Interviewer: The surface this nanobody covers is a mostly helical patch on an MPN domain-containing protein, with hydrophobic side chains flanked by charged ones.

The target sequence is: MIYRESRTGKQGVLESPVGINQPAKRVEIVKLKMVKESSLLYKERRVKSPEDASLLFKQFLDEADREYFIVLCLDIKNQPTAINVCHIGSLNSSIVHPREVLKPAIISNAASIIVAHNHPSNDPTPSREDLEVTKRLMEAGKVVGIDVLDHLIVCEESFISLKEKGHM

The starting nanobody is: EVQLVESGGGLVQPGRSLTLSCAASGSLTDDDVLGWYRQAPGKQRELVAAILEGVNKYADSVKGRFTISRDNAKNSIYLQMNSLRPEDTALYYCARASVLPGGRAYWGQGTQVTVSS

How should we read the comparisons?

Designer: Every structure and binding change here is computed, and none is measured. Each variant is compared with the reference, the best design so far. Numbering runs sequentially along each chain, without an antibody scheme.

Interviewer: The binder's Ala105, in CDR3, makes a backbone hydrogen bond to target Glu139. What is the net effect of Ala105 to His?

Designer: A large net loss in predicted binding. No reliable bound arrangement emerges, so I can only infer that the ring is too bulky this close to the target.

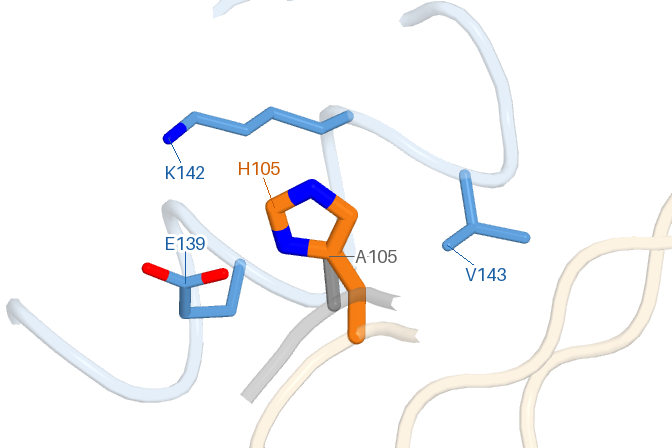
Ala105 to His near Glu139, Lys142 and Val143, with the old side chain gray, the new one orange and target residues blue. In every panel, a dashed line is a polar contact in that particular model; the text goes by what most predictions agree on, which may be fewer bonds.

Interviewer: Gly35 in CDR1 grazes target Val143, and Pro101 in CDR3 grazes target Glu132 and Arg136. How do Gly35 to Leu and Pro101 to Thr together affect the bound state?

Designer: It is predicted to be strongly destabilised, with no dependable placement. Leucine may not fit, or losing proline may loosen the loop; the pair cannot separate these.

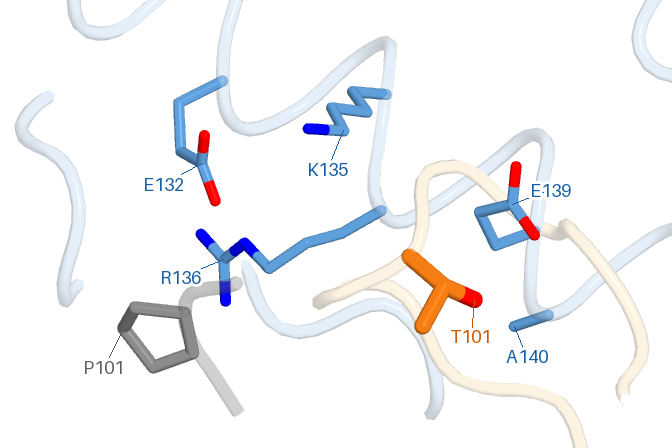
Pro101 to Thr, overlaid on the reference pose near target Glu132, Arg136 and Glu139.

Interviewer: Asp31 in CDR1 and Glu53 in CDR2 both form salt bridges with target Arg99. Characterise Asp31 to Ser with Glu53 to Lys.

Designer: Very unfavourable: predicted binding suffers, and the pose is uncertain. Removing both acids and adding a positive charge near the arginine probably turns attraction into repulsion.

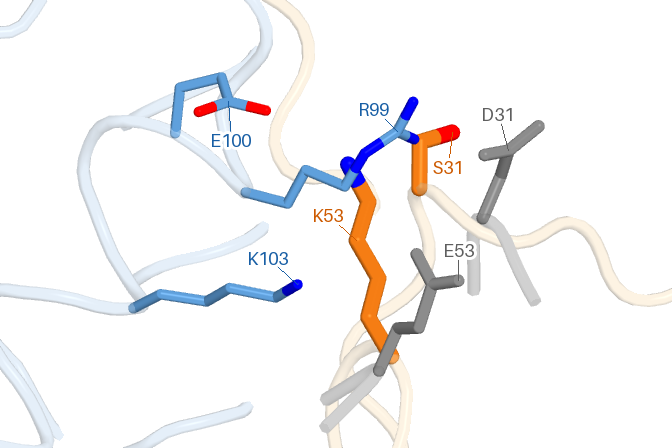
Asp31 to Ser and Glu53 to Lys, overlaid on the reference pose near target Arg99, Glu100 and Lys103.

Interviewer: Leu52 in CDR2 rests against target Arg99, Leu102, Lys103 and Ile106. After Leu52 to Asp, how does the binder compare?

Designer: It is predicted to bind far worse than the reference, and finds no convincing position. Aspartate would probably lose hydrophobic contact while burying a charge.

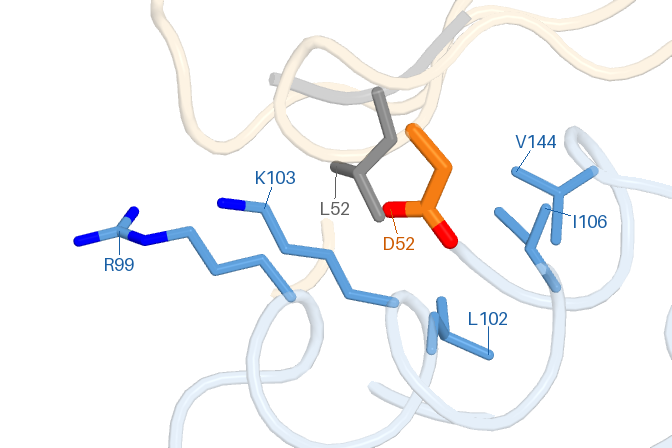
Leu52 to Asp, overlaid on the reference pose among target Arg99, Leu102, Lys103 and Ile106.

Interviewer: Ala50 in CDR2 sits against target Val144. True or false: Ala50 to Lys leaves binding about equal?

Designer: False; predicted binding is far worse. The new contacts are unclear, but a long, charged side chain seems ill suited to this close hydrophobic spot.

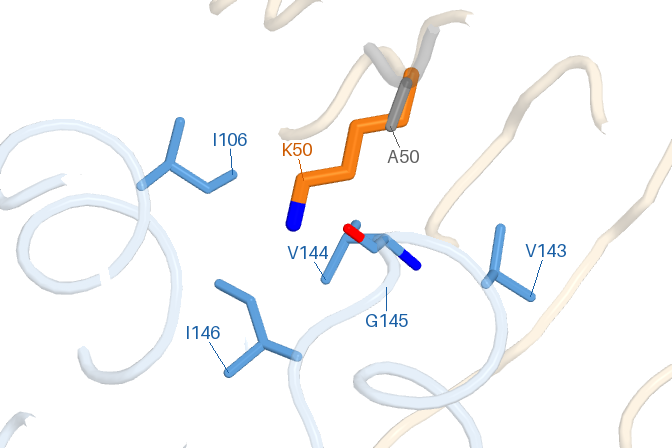
Ala50 to Lys, overlaid on the reference pose near target Ile106, Val143 and Val144.

Interviewer: Back to Gly35 and its faint contact with target Val143. What is the net effect of Gly35 to Met alone?

Designer: A large predicted loss, without a trustworthy complex. Even a flexible side chain fares badly, which suggests little room here, possibly within the nanobody itself.

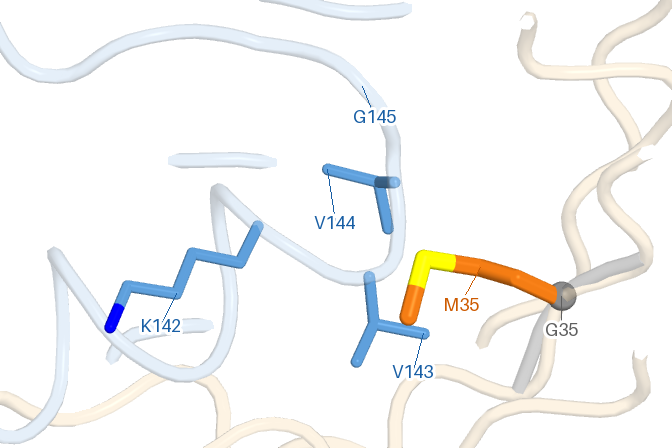
Gly35 to Met, overlaid on the reference pose near target Val143 and Val144.

Interviewer: How does Asp31 to Glu, lengthening an acid that pairs with target Arg99, affect the bound state?

Designer: It is stabilised in the prediction, and this variant becomes the reference. Glu31 keeps the charge but only brushes target His97 and Arg99, so the contacts don't explain the gain.

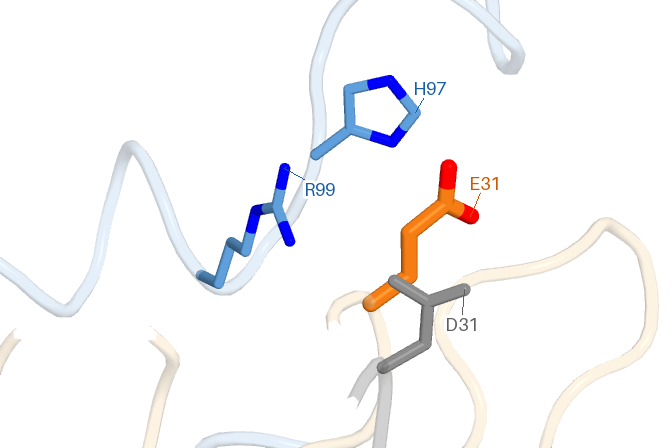
Asp31 to Glu beside target His97 and Arg99.

Interviewer: Val33 in CDR1 lies against target Ala140, Val143 and Val144, while Arg104 in CDR3 just reaches target Glu139. Characterise Val33 to Thr with Arg104 to Ser.

Designer: Unfavourable: modelled binding suffers greatly, and no clear pose remains. A hydroxyl on the hydrophobic patch could be costly, as could losing a positive charge near the glutamate.

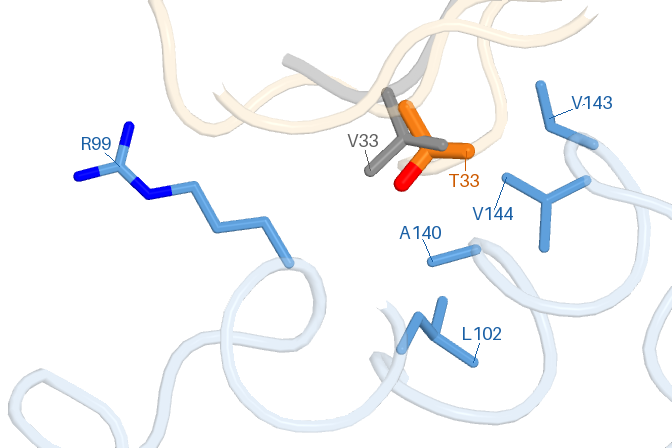
Val33 to Thr, overlaid on the reference pose near target Ala140, Val143 and Val144.

Interviewer: In CDR3, Arg96 skims target Val143, as Arg104 does target Glu139. Following Arg96 to Ile and Arg104 to Glu, how does the binder compare?

Designer: It is expected to bind far worse, with no reliable placement. Such slight contacts explain little; repulsion from target Glu139 or an altered loop shape might contribute.

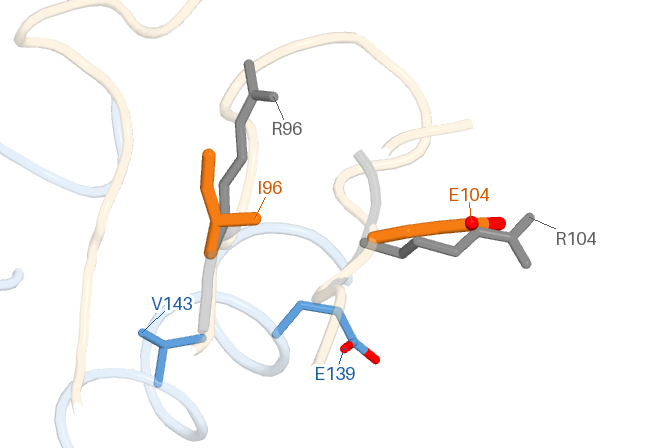
Arg96 to Ile and Arg104 to Glu, with target Glu139 and Val143.

Interviewer: Lys57 in CDR2 leans on target Ile106 and hydrogen-bonds to the backbone of target Val144 and Gly145. True or false: the Lys57 to Tyr variant binds about as well as the reference?

Designer: False; it is predicted to bind far worse, and its position is unresolved. A rigid ring probably cannot reach those backbone oxygens as lysine's flexible, amine-tipped chain does.

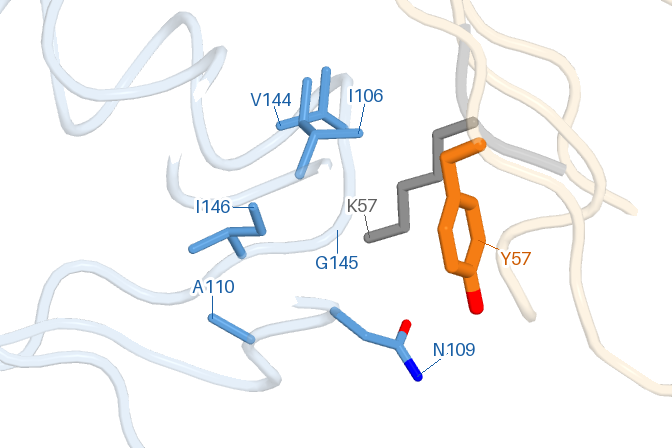
Lys57 to Tyr near target Ile106, Val144 and Gly145.

Interviewer: Gly54 in CDR2 scarcely meets target Leu32. What is the net effect of Gly54 to Glu?

Designer: A net gain in predicted binding, so it is carried forward. Binder Glu54 and Glu53 both gain salt bridges to target Lys103, and binder Pro101 settles against target Arg136. The charge pairing plausibly outweighs what goes: Glu53's backbone hydrogen bond to that lysine, and the contacts of binder Leu47 and Ala97 with target Val144 and Ala140, respectively.

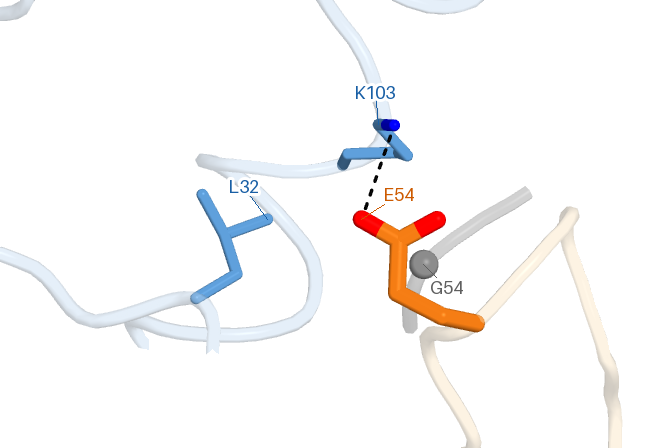
Gly54 to Glu beside target Leu32 and Lys103.

Interviewer: Asn56 in CDR2 lightly touches target Ile106. What does Asn56 to Thr do to the bound state?

Designer: It is essentially unaltered in the prediction, and the reference stays. Threonine's contact is just as slight, suggesting a peripheral position.

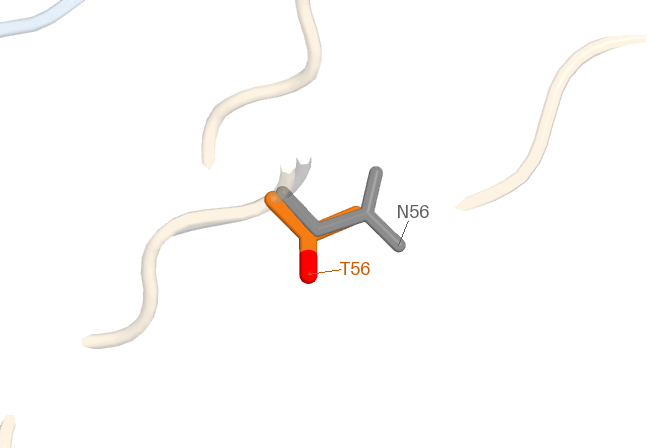
Asn56 to Thr, with no target residue close enough to draw.

Interviewer: The binder's Val99, in CDR3, contacts target His97 and Pro98 and makes a backbone hydrogen bond to target Arg136. Characterise Val99 to Gln.

Designer: Strongly unfavourable for computed binding, with no credible pose. A polar amide may be a poor substitute for hydrocarbon in this packed position.

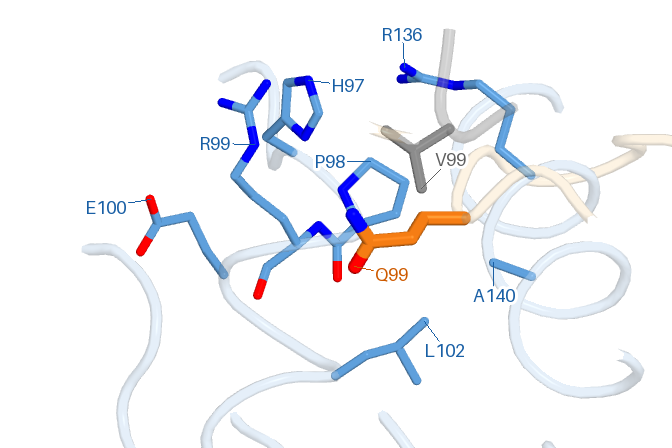
Val99 to Gln, overlaid on the reference pose near target His97, Pro98 and Arg136.

Interviewer: In the current reference, binder Glu31 hydrogen-bonds to target His97 and forms a salt bridge with target Arg99. Following Glu31 to Asp, plus Val99 to Leu at the site just discussed, how does the binder compare?

Designer: It is predicted to bind better, and both replacements are kept. Asp31 retains only the salt bridge, while Leu99 lies against target Arg99 and keeps the backbone bond. Framework Trp107 gains contact with target Lys142, though binder Tyr37 and Lys57 lose their bonds to target Gly145. Since Asp31 fared worse than Glu earlier, leucine's larger hydrophobic surface may help, but no variant isolates it.

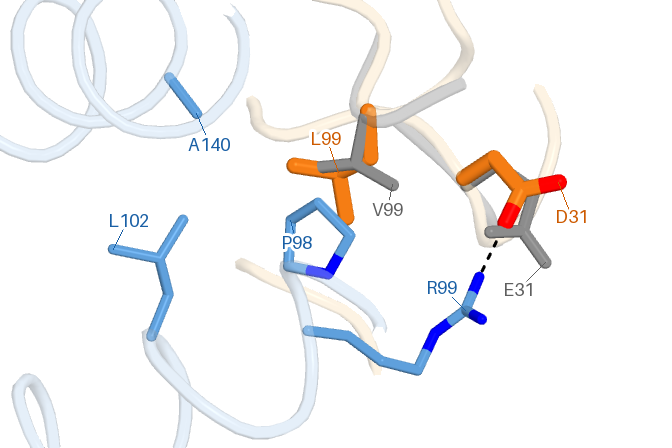
Glu31 to Asp and Val99 to Leu near target Pro98, Arg99 and Leu102, with the old binder laid onto the new pose.

Interviewer: Binder Gly35 still hardly contacts target Val143. True or false: Gly35 to Tyr leaves binding about equal?

Designer: False; modelled binding is far worse, with no settled arrangement. Leucine, methionine and tyrosine here all accompany large losses, consistent with a lack of space.

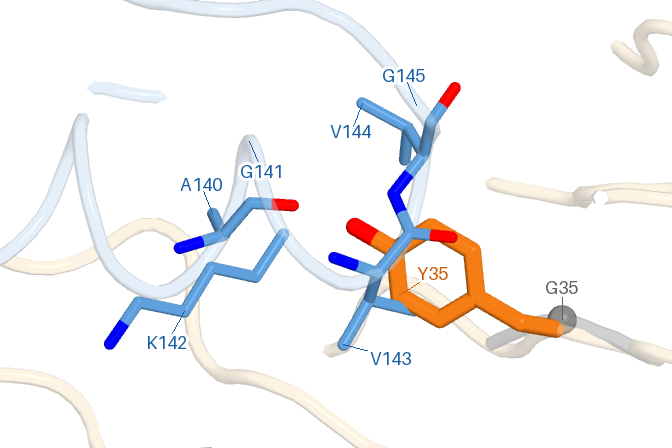
Gly35 to Tyr, overlaid on the reference pose near target Lys142, Val143 and Val144.

Interviewer: Binder Leu52 nestles among target Arg99, Leu102, Lys103 and Ile106, and Leu100 in CDR3 grazes target Arg136. What is the net effect of Leu52 to Val with Leu100 to Tyr?

Designer: A large net loss is predicted, and the complex is uncertain. Valine may be too short to fill leucine's place, or tyrosine may crowd its surroundings.

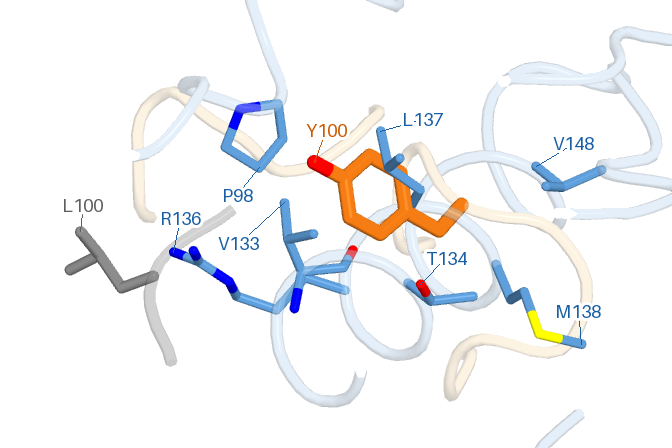
Leu100 to Tyr, overlaid on the reference pose near target Val133, Arg136 and Leu137.

Interviewer: Binder Ala50 meets target Val144, while binder Ala105 bonds through its backbone to target Glu139 and touches target Lys142. How do Ala50 to Ile and Ala105 to Ser affect the bound state?

Designer: It is greatly destabilised in the prediction. Ile50 reaches target Ile106 as well as Val144, but Ser105 loses both contacts and merely skims target Val143. Binder Lys57 loses its hold on target Ile106 and Val144, and binder Val33 leaves target Ala140. Added bulk at either site may displace its neighbours.

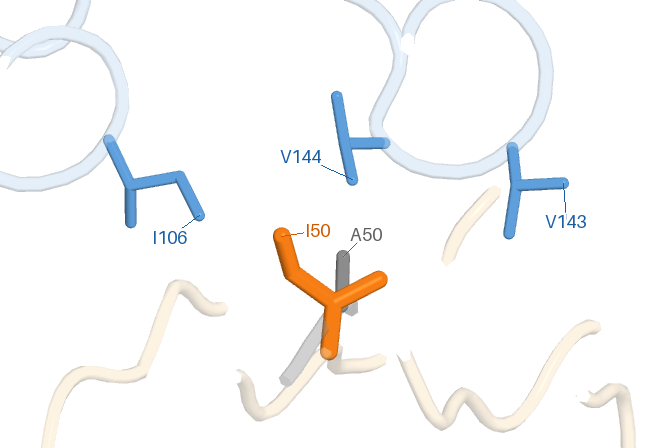
Ala50 to Ile beside target Ile106, Val143 and Val144.

Interviewer: Characterise Leu100 to Glu, at that glancing contact with target Arg136.

Designer: Neutral: predicted binding is about the same, so leucine stays. Binder Tyr37 regains its bond to target Gly145, but Glu100 still only brushes the arginine. Opposite charges nearby apparently do not guarantee a salt bridge.

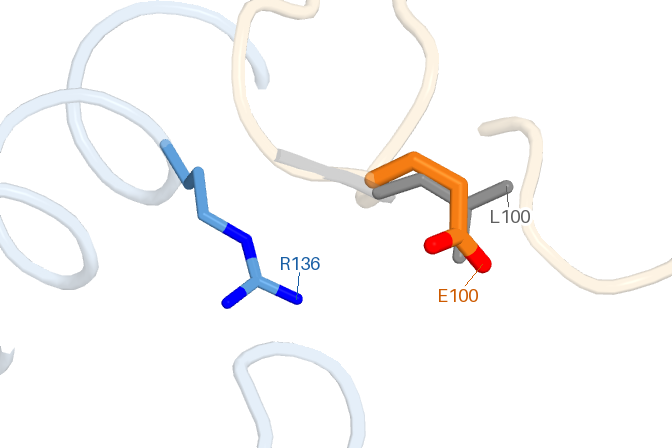
Leu100 to Glu beside target Arg136.

Interviewer: Which design is best overall?

Designer: The one carrying Gly54 to Glu and Val99 to Leu, with position 31 back at Asp. It is predicted to bind far better than the start, with a confidently modelled interface.

Its sequence is: EVQLVESGGGLVQPGRSLTLSCAASGSLTDDDVLGWYRQAPGKQRELVAAILEEVNKYADSVKGRFTISRDNAKNSIYLQMNSLRPEDTALYYCARASLLPGGRAYWGQGTQVTVSS

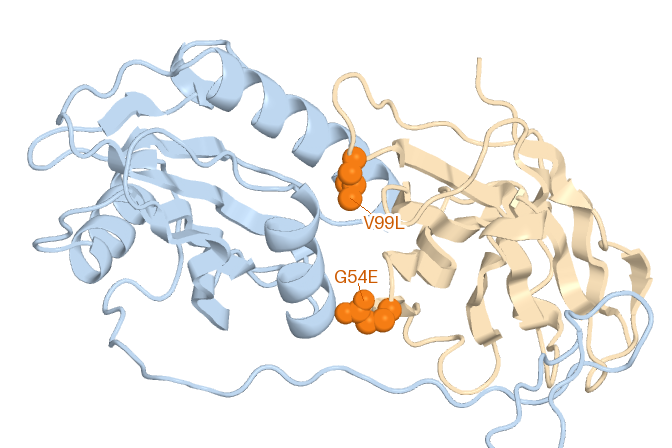
The whole final complex, with the target pale blue, the binder pale orange and the side chains that differ from the start as orange spheres.

Interviewer: What does this target want from a binder?

Designer: The predictions favour a closely fitted hydrophobic centre with acids alongside. Binder Leu52 and Val55 cover the helix around target Ile106, while binder Val33, Ala50, Ala95 and Ala97 cover target Val143 and Val144. Binder position 99 seems to suit a hydrophobic side chain such as leucine. Acids at binder positions 31, 53 and 54 pair with target Arg99 and Lys103. Binder Tyr37 and Lys57 hydrogen-bond to the target's backbone, and the CDR3 backbone bonds to target Arg136 and Glu139.

On the binder, the predictions argue against bulk at Gly35, Ala50 and Ala105, charge at 50 or 52, glutamine at 99, tyrosine at 57, and removing the acids at 31 and 53 together. Val33, Arg96, Pro101 and Arg104 are safest kept, though their replacements are seen only in pairs. Positions 56 and 100 tolerate threonine and glutamate, respectively, without a predicted gain.